# Substitutions in a nanobody designed against ribosome-binding factor A

The target was ribosome-binding factor A from *Methylobacterium nodulans*.

Target sequence: MRKPTESAGPTQRQQRVAELVRHAIAEVLSRGDLQDPVLSRHVITVPEVRMSPDLKLATAYVMPLGGEDEQPVIEALERNRKVLRQEVARRVNLKFAPDLRFRRDETFDEAARIDRLLRSDKVQRDLGPDRDSGE

Starting nanobody, numbered sequentially along the chain: EVQLVESGGGVVQPGGSLRLSCAASGSTIGSANVYWYRQAAGIERELIATISRDGITEYVDSVKGRFTISRDNSENTMYLQMNSLRAEDTGLYYCAARIREDGRFRTYWGQGTLVTVSS

Predicted complex (target, then binder):
């Protein structure tokens, strides 16, 4: 009997390419190589990139520092997608550059929202305040 | 079980300095992205500083030039050096980390350490 497909985890090649793409995007944003006033006014970090299995699409998860104007930052990244793709291709020396898609990273915001709810006056009865430090 | 524990908070005069520590246990932080958040009373947590696993640092403008994030992999500890402190820096400071475990990234938070800058 063959093992079921491991659809939940990326391959080692997907992970290596994702990390190269992540580093390239983070480097471009850090240097301010783009001429976009929204991107120039925000400090943006890129915690994760996920590659599609065929390596043709890279989803970059981004976090603007300061927690404001996140939707305009995503829109600015999307309108600069072509330039970002070109810079990625140049830095990672791939025969083809993957398409780029940008998403807001919500992982830390969700934990902070839950923490706020647990400490608010509206905490439901019987909810324990005990949470592990993990998610 | 991964845990992050902040320390180093306290009461300090304006213009003073503090060094916050974030000690990790249960995993190594050598390949982690590390984050410092600040929460003033009545405000949501604000991401103020980050150091990527590549060593790239970023700061929000209000702390740039005054705060320095760093990592000591031999001590499995992250730091936030805070200089030229101001009253508006008062708040709870949390470290957070995104750590790779079994090919996946998982997110961890510390409990927070209080910094009070009294004028």
């Amino acid at each position: 009997m063959r093992k079921p497909t491991e659809s939940a985890g990326p391959t080692q090649r997907q992970q290596r390419v994702a990390e190269l793409v992540r580093h390239a995007i983070a480097e471009v944003l850090s240097r301010g190589d783009l001429q976009d006033p929204v991107l120039s006014r925000h400090v943006i970090t890129v915690p994760e990139v996920r590659m599609s299995p065929d390596l043709k699409l890279a989803t970059a998860y981004v976090m603007p520092l300061g927690g404001e104007d996140e939707q305009p930052v995503i829109e600015a990244l999307e309108r600069n997608r072509k330039v970002l793709r070109q810079e990625v291709a140049r830095r990672v020396n791939l025969k083809f550059a993957p398409d780029l898609r940008f998403r807001r990273d919500e992982t830390f915001d969700e934990a902070a929202r839950i923490d706020r709810l647990l400490r608010s006056d509206k905490v439901q009865r019987d909810l324990g305040p005990d949470r592990d430090s993990g998610e | 079980e991964v845990q992050l524990v902040e320390s180093g908070g306290g009461v300090v005069q304006p213009g003073g300095s503090l060094r916050l520590s974030c000690a990790a246990s249960g995993s190594t932080i050598g390949s982690a992205n590390v984050y410092w958040y600040r929460q003033a009373a009545g405000i949501e947590r604000e991401l103020i500083a980050t150091i990527s696993r590549d060593g790239i640092t970023e700061y929000v403008d209000s702390v740039k030039g005054r705060f320095t994030i760093s990592r000591d992999n031999s001590e499995n500890t992250m730091y936030l050096q805070m200089n030229s402190l101001r009253a508006e820096d008062t708040g709870l400071y949390y470290c957070a980390a995104r750590i790779r475990e079994d090919g996946r990234f998982r997110t961890y938070w510390g409990q927070g350490t209080l910094v009070t800058v009294s004028s």

All structures and binding outcomes described here were computed, not measured.

## Tyr35→Phe and Tyr59→Leu

The first round changed two binder tyrosines. Tyr35, in CDR1, lay against target Met63 and Phe108, while Tyr59, in CDR2, grazed target Val43 and Leu65. With Tyr35→Phe and Tyr59→Leu introduced, predicted affinity rose, and this design became the parent, the running best on which further substitutions were made. Phe35 packed against target Pro47 and Met63, and Leu59 remained peripheral. This round alone could not apportion the credit.

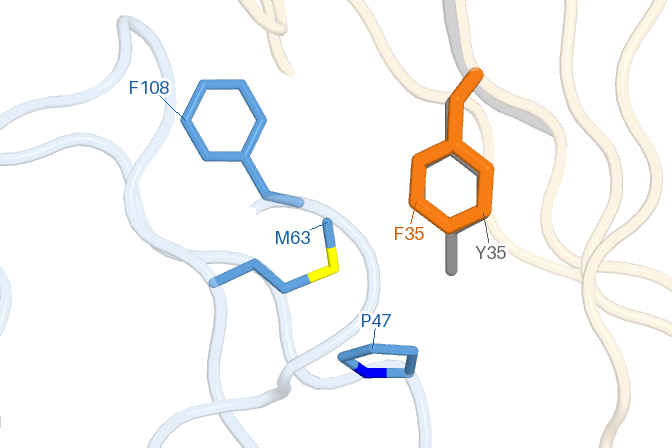
Tyr35→Phe is shown with target Pro47, Met63 and Phe108, with the old side chain gray, the new one orange and target residues blue. The close-ups each come from a single predicted structure, whose polar contacts are dashed; the text counts only contacts that most of the models share.

## Phe35→Tyr

Phe35→Tyr restored the hydroxyl to the ring touching target Pro47 and Met63. According to the structural model, it greatly decreased binding, and Phe35 was retained. The variant could not be placed reliably on the target. A hydroxyl may be costly to bury among these nonpolar residues, although the starting design, with Tyr59, had accommodated it.

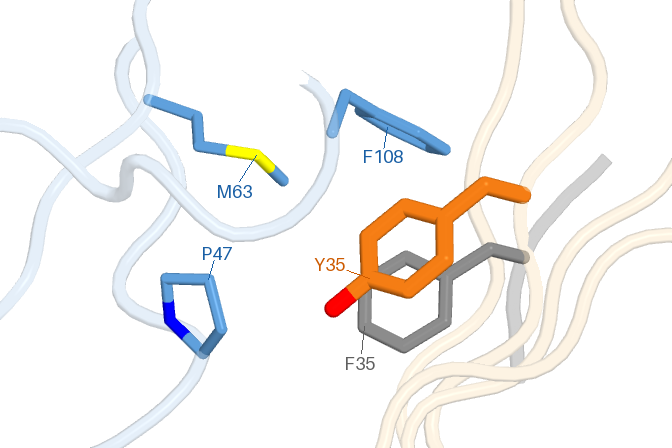
Phe35→Tyr is shown with target Pro47, Met63 and Phe108.

## Leu59→Tyr

Binder Leu59 only brushed target Val43 and Leu65. Binding was modelled for Leu59→Tyr, which helped and was kept. Tyrosine made the same marginal contacts, leaving the gain unexplained. The parent now differed from the start only by Tyr35→Phe, isolating that substitution as beneficial.

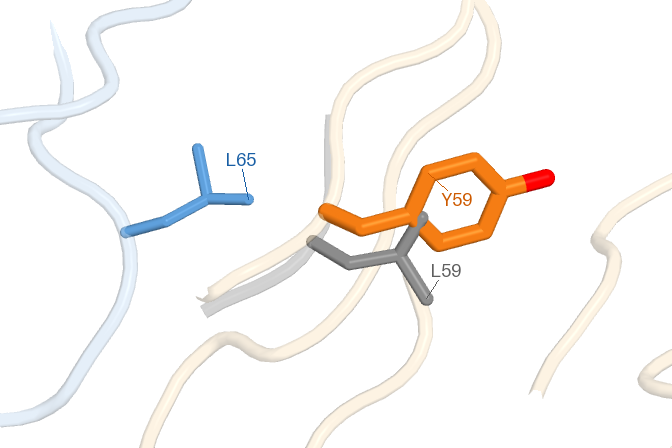
Leu59→Tyr is shown with target Leu65.

## Asp54→Ser and Phe105→Arg

In CDR2, Asp54 formed a salt bridge with target Arg22 and a hydrogen bond with target His23; in CDR3, Phe105 rested on target Glu48. With Asp54→Ser and Phe105→Arg introduced, predicted affinity fell sharply, and neither was kept. No dependable binding mode emerged. Losing either the charge pair or the aromatic packing could have been responsible.

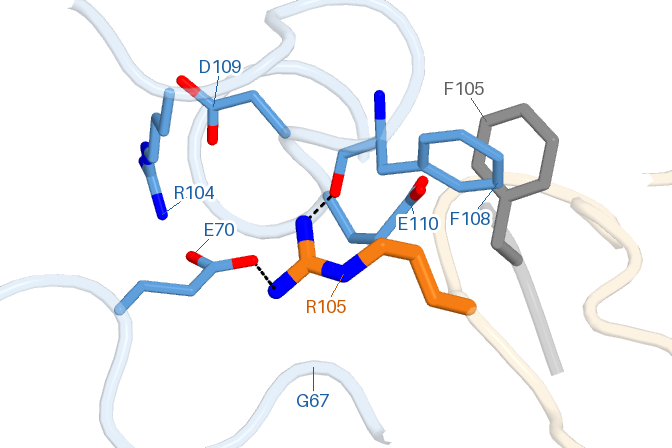
Phe105→Arg is shown with target Gly67, Glu70, Arg104, Phe108, Asp109 and Glu110, the old binder overlaid on the new pose.

## Glu58→Gln

Glu58, in CDR2, lay against target Val43 and Leu65. According to the structural model, Glu58→Gln slightly increased binding, and it entered the parent. Glutamine packed against target Val43 and Thr45 and hydrogen-bonded to Thr45 and the Ile44 backbone. A neutral amide, which can donate as well as accept hydrogen bonds, probably suited this uncharged stretch of strand better than a carboxylate.

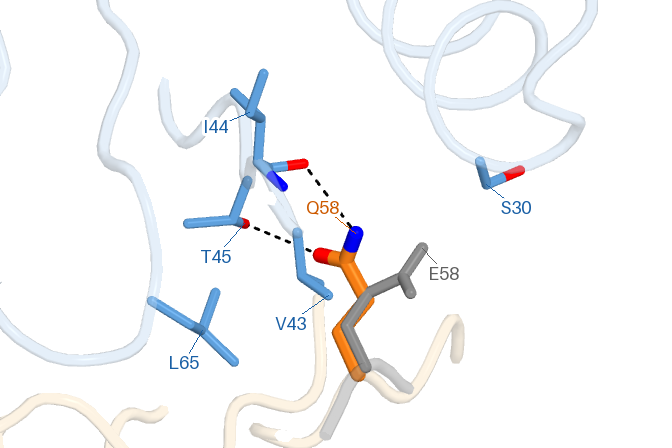
Glu58→Gln is shown with target Ser30, Val43, Ile44, Thr45 and Leu65.

## Phe105→Lys and Thr107→Tyr

In CDR3, Phe105 contacted target Glu48, and binder Thr107 contacted the target's own Thr107 and Phe108. Binding was modelled for Phe105→Lys with Thr107→Tyr, which hurt it severely, so the parent stood. The complex was too uncertain for contacts to be assigned. Both rounds that replaced Phe105 with a cation fared badly despite the nearby glutamate, but each included a second substitution.

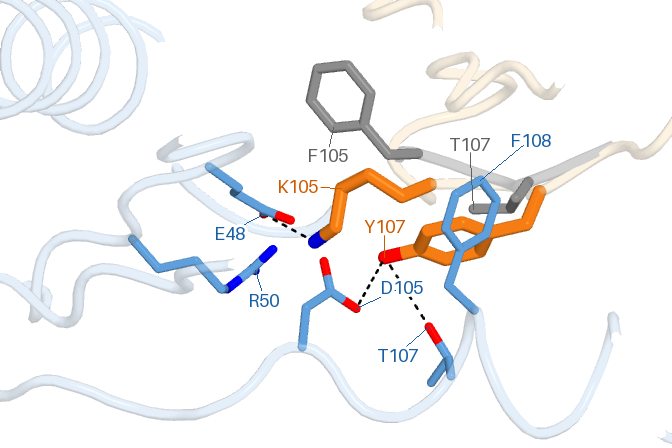
Phe105→Lys and Thr107→Tyr are shown with target Glu48, Arg50, Asp105, Thr107 and Phe108, the old binder overlaid on the new pose.

## Gly30→Ser and Ser52→Thr

Gly30, in CDR1, had no consistent target contact, and Ser52, in CDR2, just reached target Arg22. With Gly30→Ser and Ser52→Thr introduced, predicted affinity dropped steeply, and both were discarded. No reliable pose was found. The loop may have needed glycine's backbone freedom, or position 52 may have lacked room for a branched side chain.

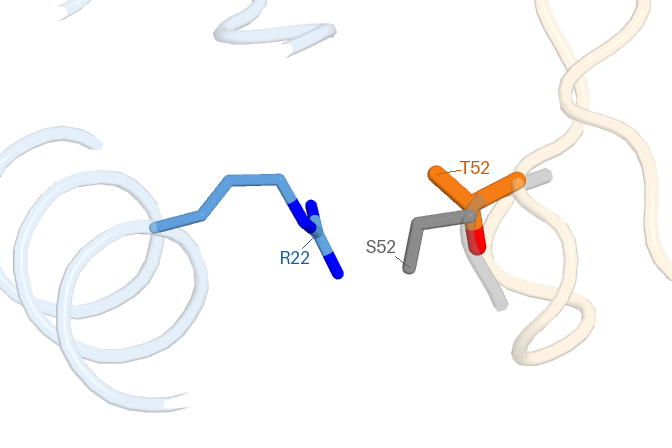
Ser52→Thr is shown with target Arg22.

## Arg53→His

Arg53, in CDR2, formed a salt bridge with target Glu19 and a hydrogen bond to the target's Pro47 backbone, but lay against the like-charged target Arg22. According to the structural model, Arg53→His left binding essentially unaffected, and arginine stayed. Histidine hydrogen-bonded to Glu19 and packed against both Glu19 and Arg22. Reduced repulsion may have offset the lost interactions, which included a salt bridge elsewhere between binder Glu44 and target Arg116.

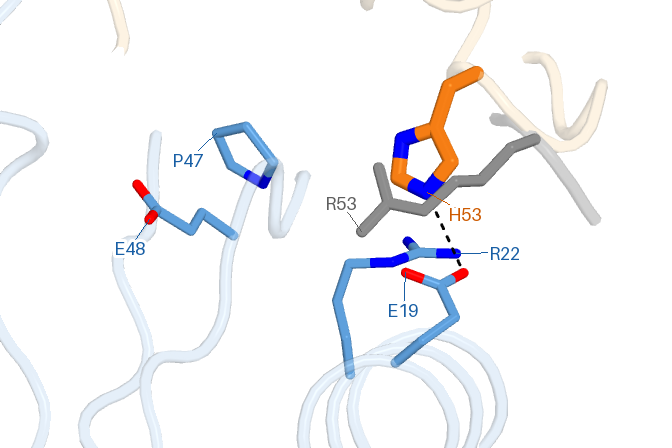
Arg53→His is shown with target Glu19, Arg22, Pro47 and Glu48.

## Ser52→Leu

Binder Ser52, lightly touching target Arg22, was next changed alone. Binding was modelled for Ser52→Leu, which hurt it and was dropped. Leucine skimmed target Arg22, Ala26, Thr45, Val46 and Pro47, while the pose shifted and binder Tyr37 lost contact with target Phe108. The added bulk probably displaced the binder without packing firmly.

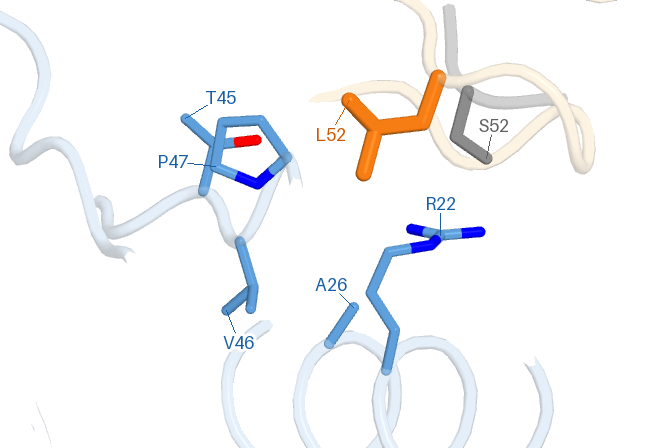
Ser52→Leu is shown with target Arg22, Ala26, Thr45, Val46 and Pro47.

## Thr107→Gly

Binder Thr107 sat against target Thr107 and Phe108. With Thr107→Gly introduced, predicted affinity rose, giving a new parent. Glycine itself made little contact, but the binder shifted: its Ala96 met target Phe108, its Arg98 packed against target Glu48 and its Asn33 against target Pro47, while some framework contacts disappeared. Removing the side chain apparently let neighboring residues settle closer.

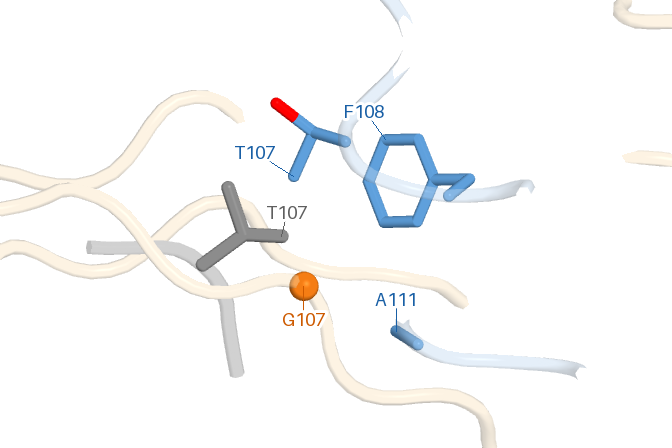
Thr107→Gly is shown with target Thr107, Phe108 and Ala111.

## Ala97→Leu

Ala97, in CDR3, hardly reached target Phe108. Binding was modelled for Ala97→Leu, which neither helped nor hurt appreciably and was not adopted. Leucine's contact was equally faint, suggesting that this side chain contributed little to the interface.

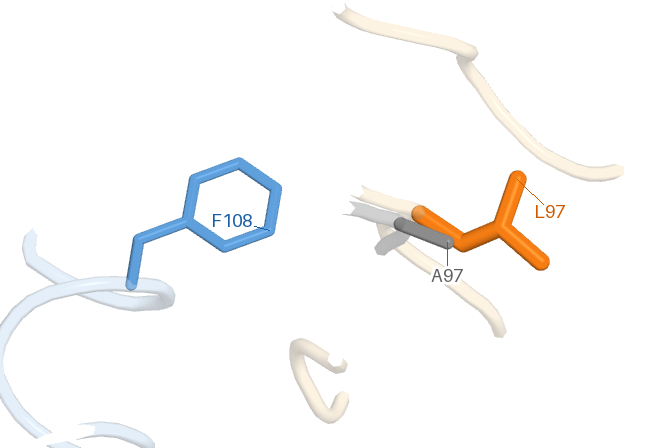
Ala97→Leu is shown with target Phe108.

## Gly107→Arg

Binder Gly107 lightly contacted target Thr107, Phe108 and Ala111. With Gly107→Arg introduced, predicted affinity fell greatly, and glycine remained. The variant had no trustworthy pose. A long, charged side chain probably obstructed the approach that glycine allowed, consistent with the earlier pair containing Thr107→Tyr.

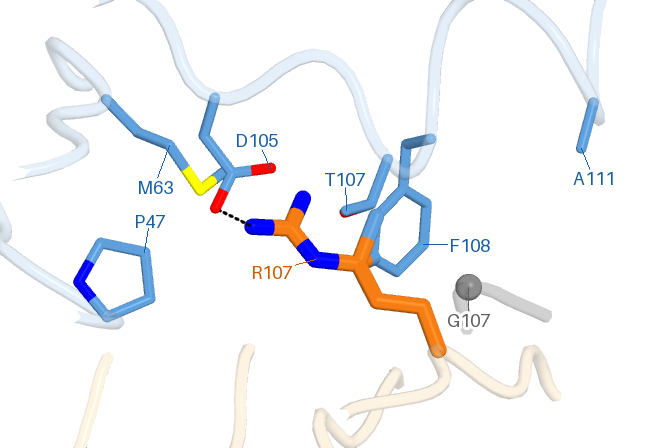
Gly107→Arg is shown with target Pro47, Met63, Asp105, Thr107, Phe108 and Ala111.

## Gln58→Glu

Binder Gln58 packed against target Val43 and Thr45 and hydrogen-bonded to that strand. According to the structural model, Gln58→Glu decreased binding, so glutamine was retained. Glutamate returned to target Val43 and Leu65 without those hydrogen bonds, supporting the inference that they underlay the amide's advantage.

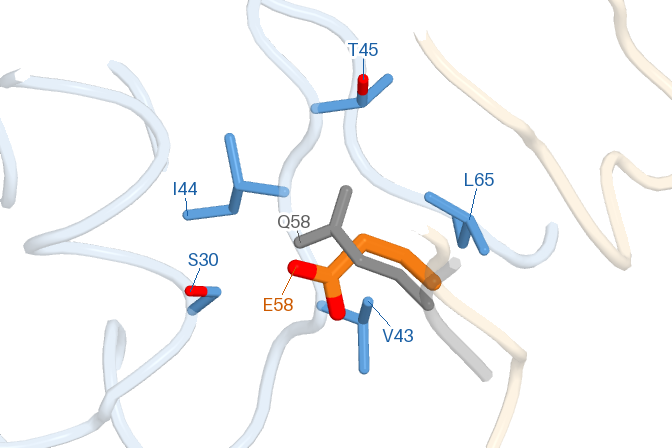
Gln58→Glu is shown with target Ser30, Val43, Ile44, Thr45 and Leu65.

## Arg53→His in the Gly107 parent

Binder Arg53 still engaged target Glu19 and the Pro47 backbone, close to target Arg22. Binding was modelled again for Arg53→His, which helped and was kept. As before, histidine hydrogen-bonded to Glu19 and packed against Glu19 and Arg22. The shift accompanying Gly107 may have tipped the balance toward a mostly neutral ring, although the local contacts did not explain the different outcome.

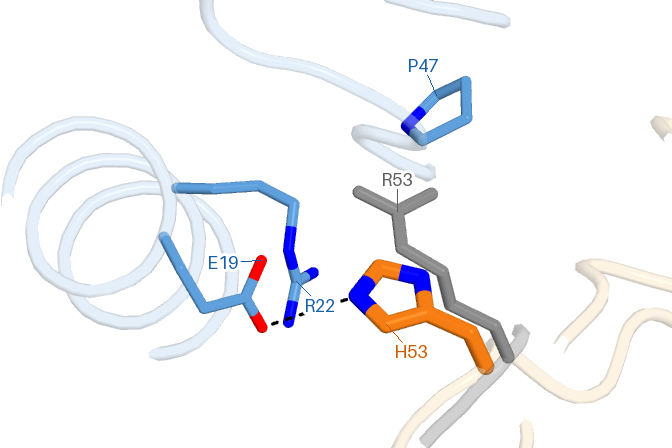
Arg53→His is shown with target Glu19, Arg22 and Pro47.

## Tyr35→Phe, Arg53→His, Glu58→Gln and Thr107→Gly together

The best design carried these four substitutions. Its interface was modelled with confidence, and it was predicted to bind far better than the starting nanobody.

Final sequence: EVQLVESGGGVVQPGGSLRLSCAASGSTIGSANVFWYRQAAGIERELIATISHDGITQYVDSVKGRFTISRDNSENTMYLQMNSLRAEDTGLYYCAARIREDGRFRGYWGQGTLVTVSS

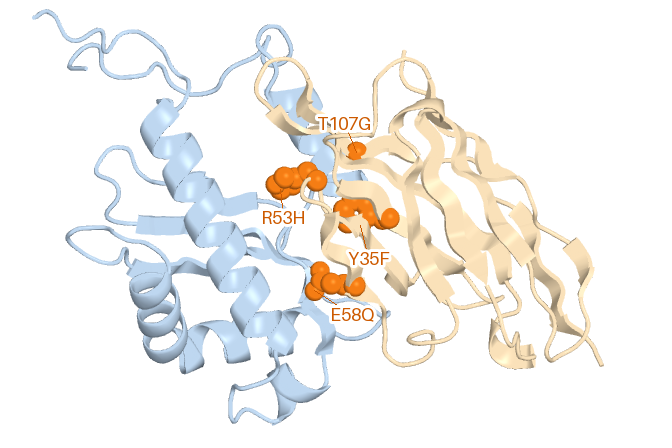
The final complex is shown with the target pale blue, the binder pale orange and the side chains that differ from the start as orange spheres.

The predictions favored a nonpolar aromatic ring at binder position 35 against target Met63 and Phe108, a neutral amide at 58 along target Val43 to Thr45, and glycine at 107. With that glycine present, they preferred histidine at 53 beside target Glu19 and Arg22. Tyrosine was favored over leucine at 59.

Unchanged binder residues also carried the modelled interface: Leu47 against target Met63, Leu65 and Gly66; Ala96 and Trp109 against target Phe108; and Arg98 paired with target Glu48 and Asp105. No alternatives were tested at these positions.

The predictions disfavored a hydroxyl on the ring at 35, a carboxylate at 58, and bulk at 52 or 107. Less certainly, because the substitutions came in pairs, they favored preserving the binder's Gly30, acidic Asp54 and aromatic Phe105.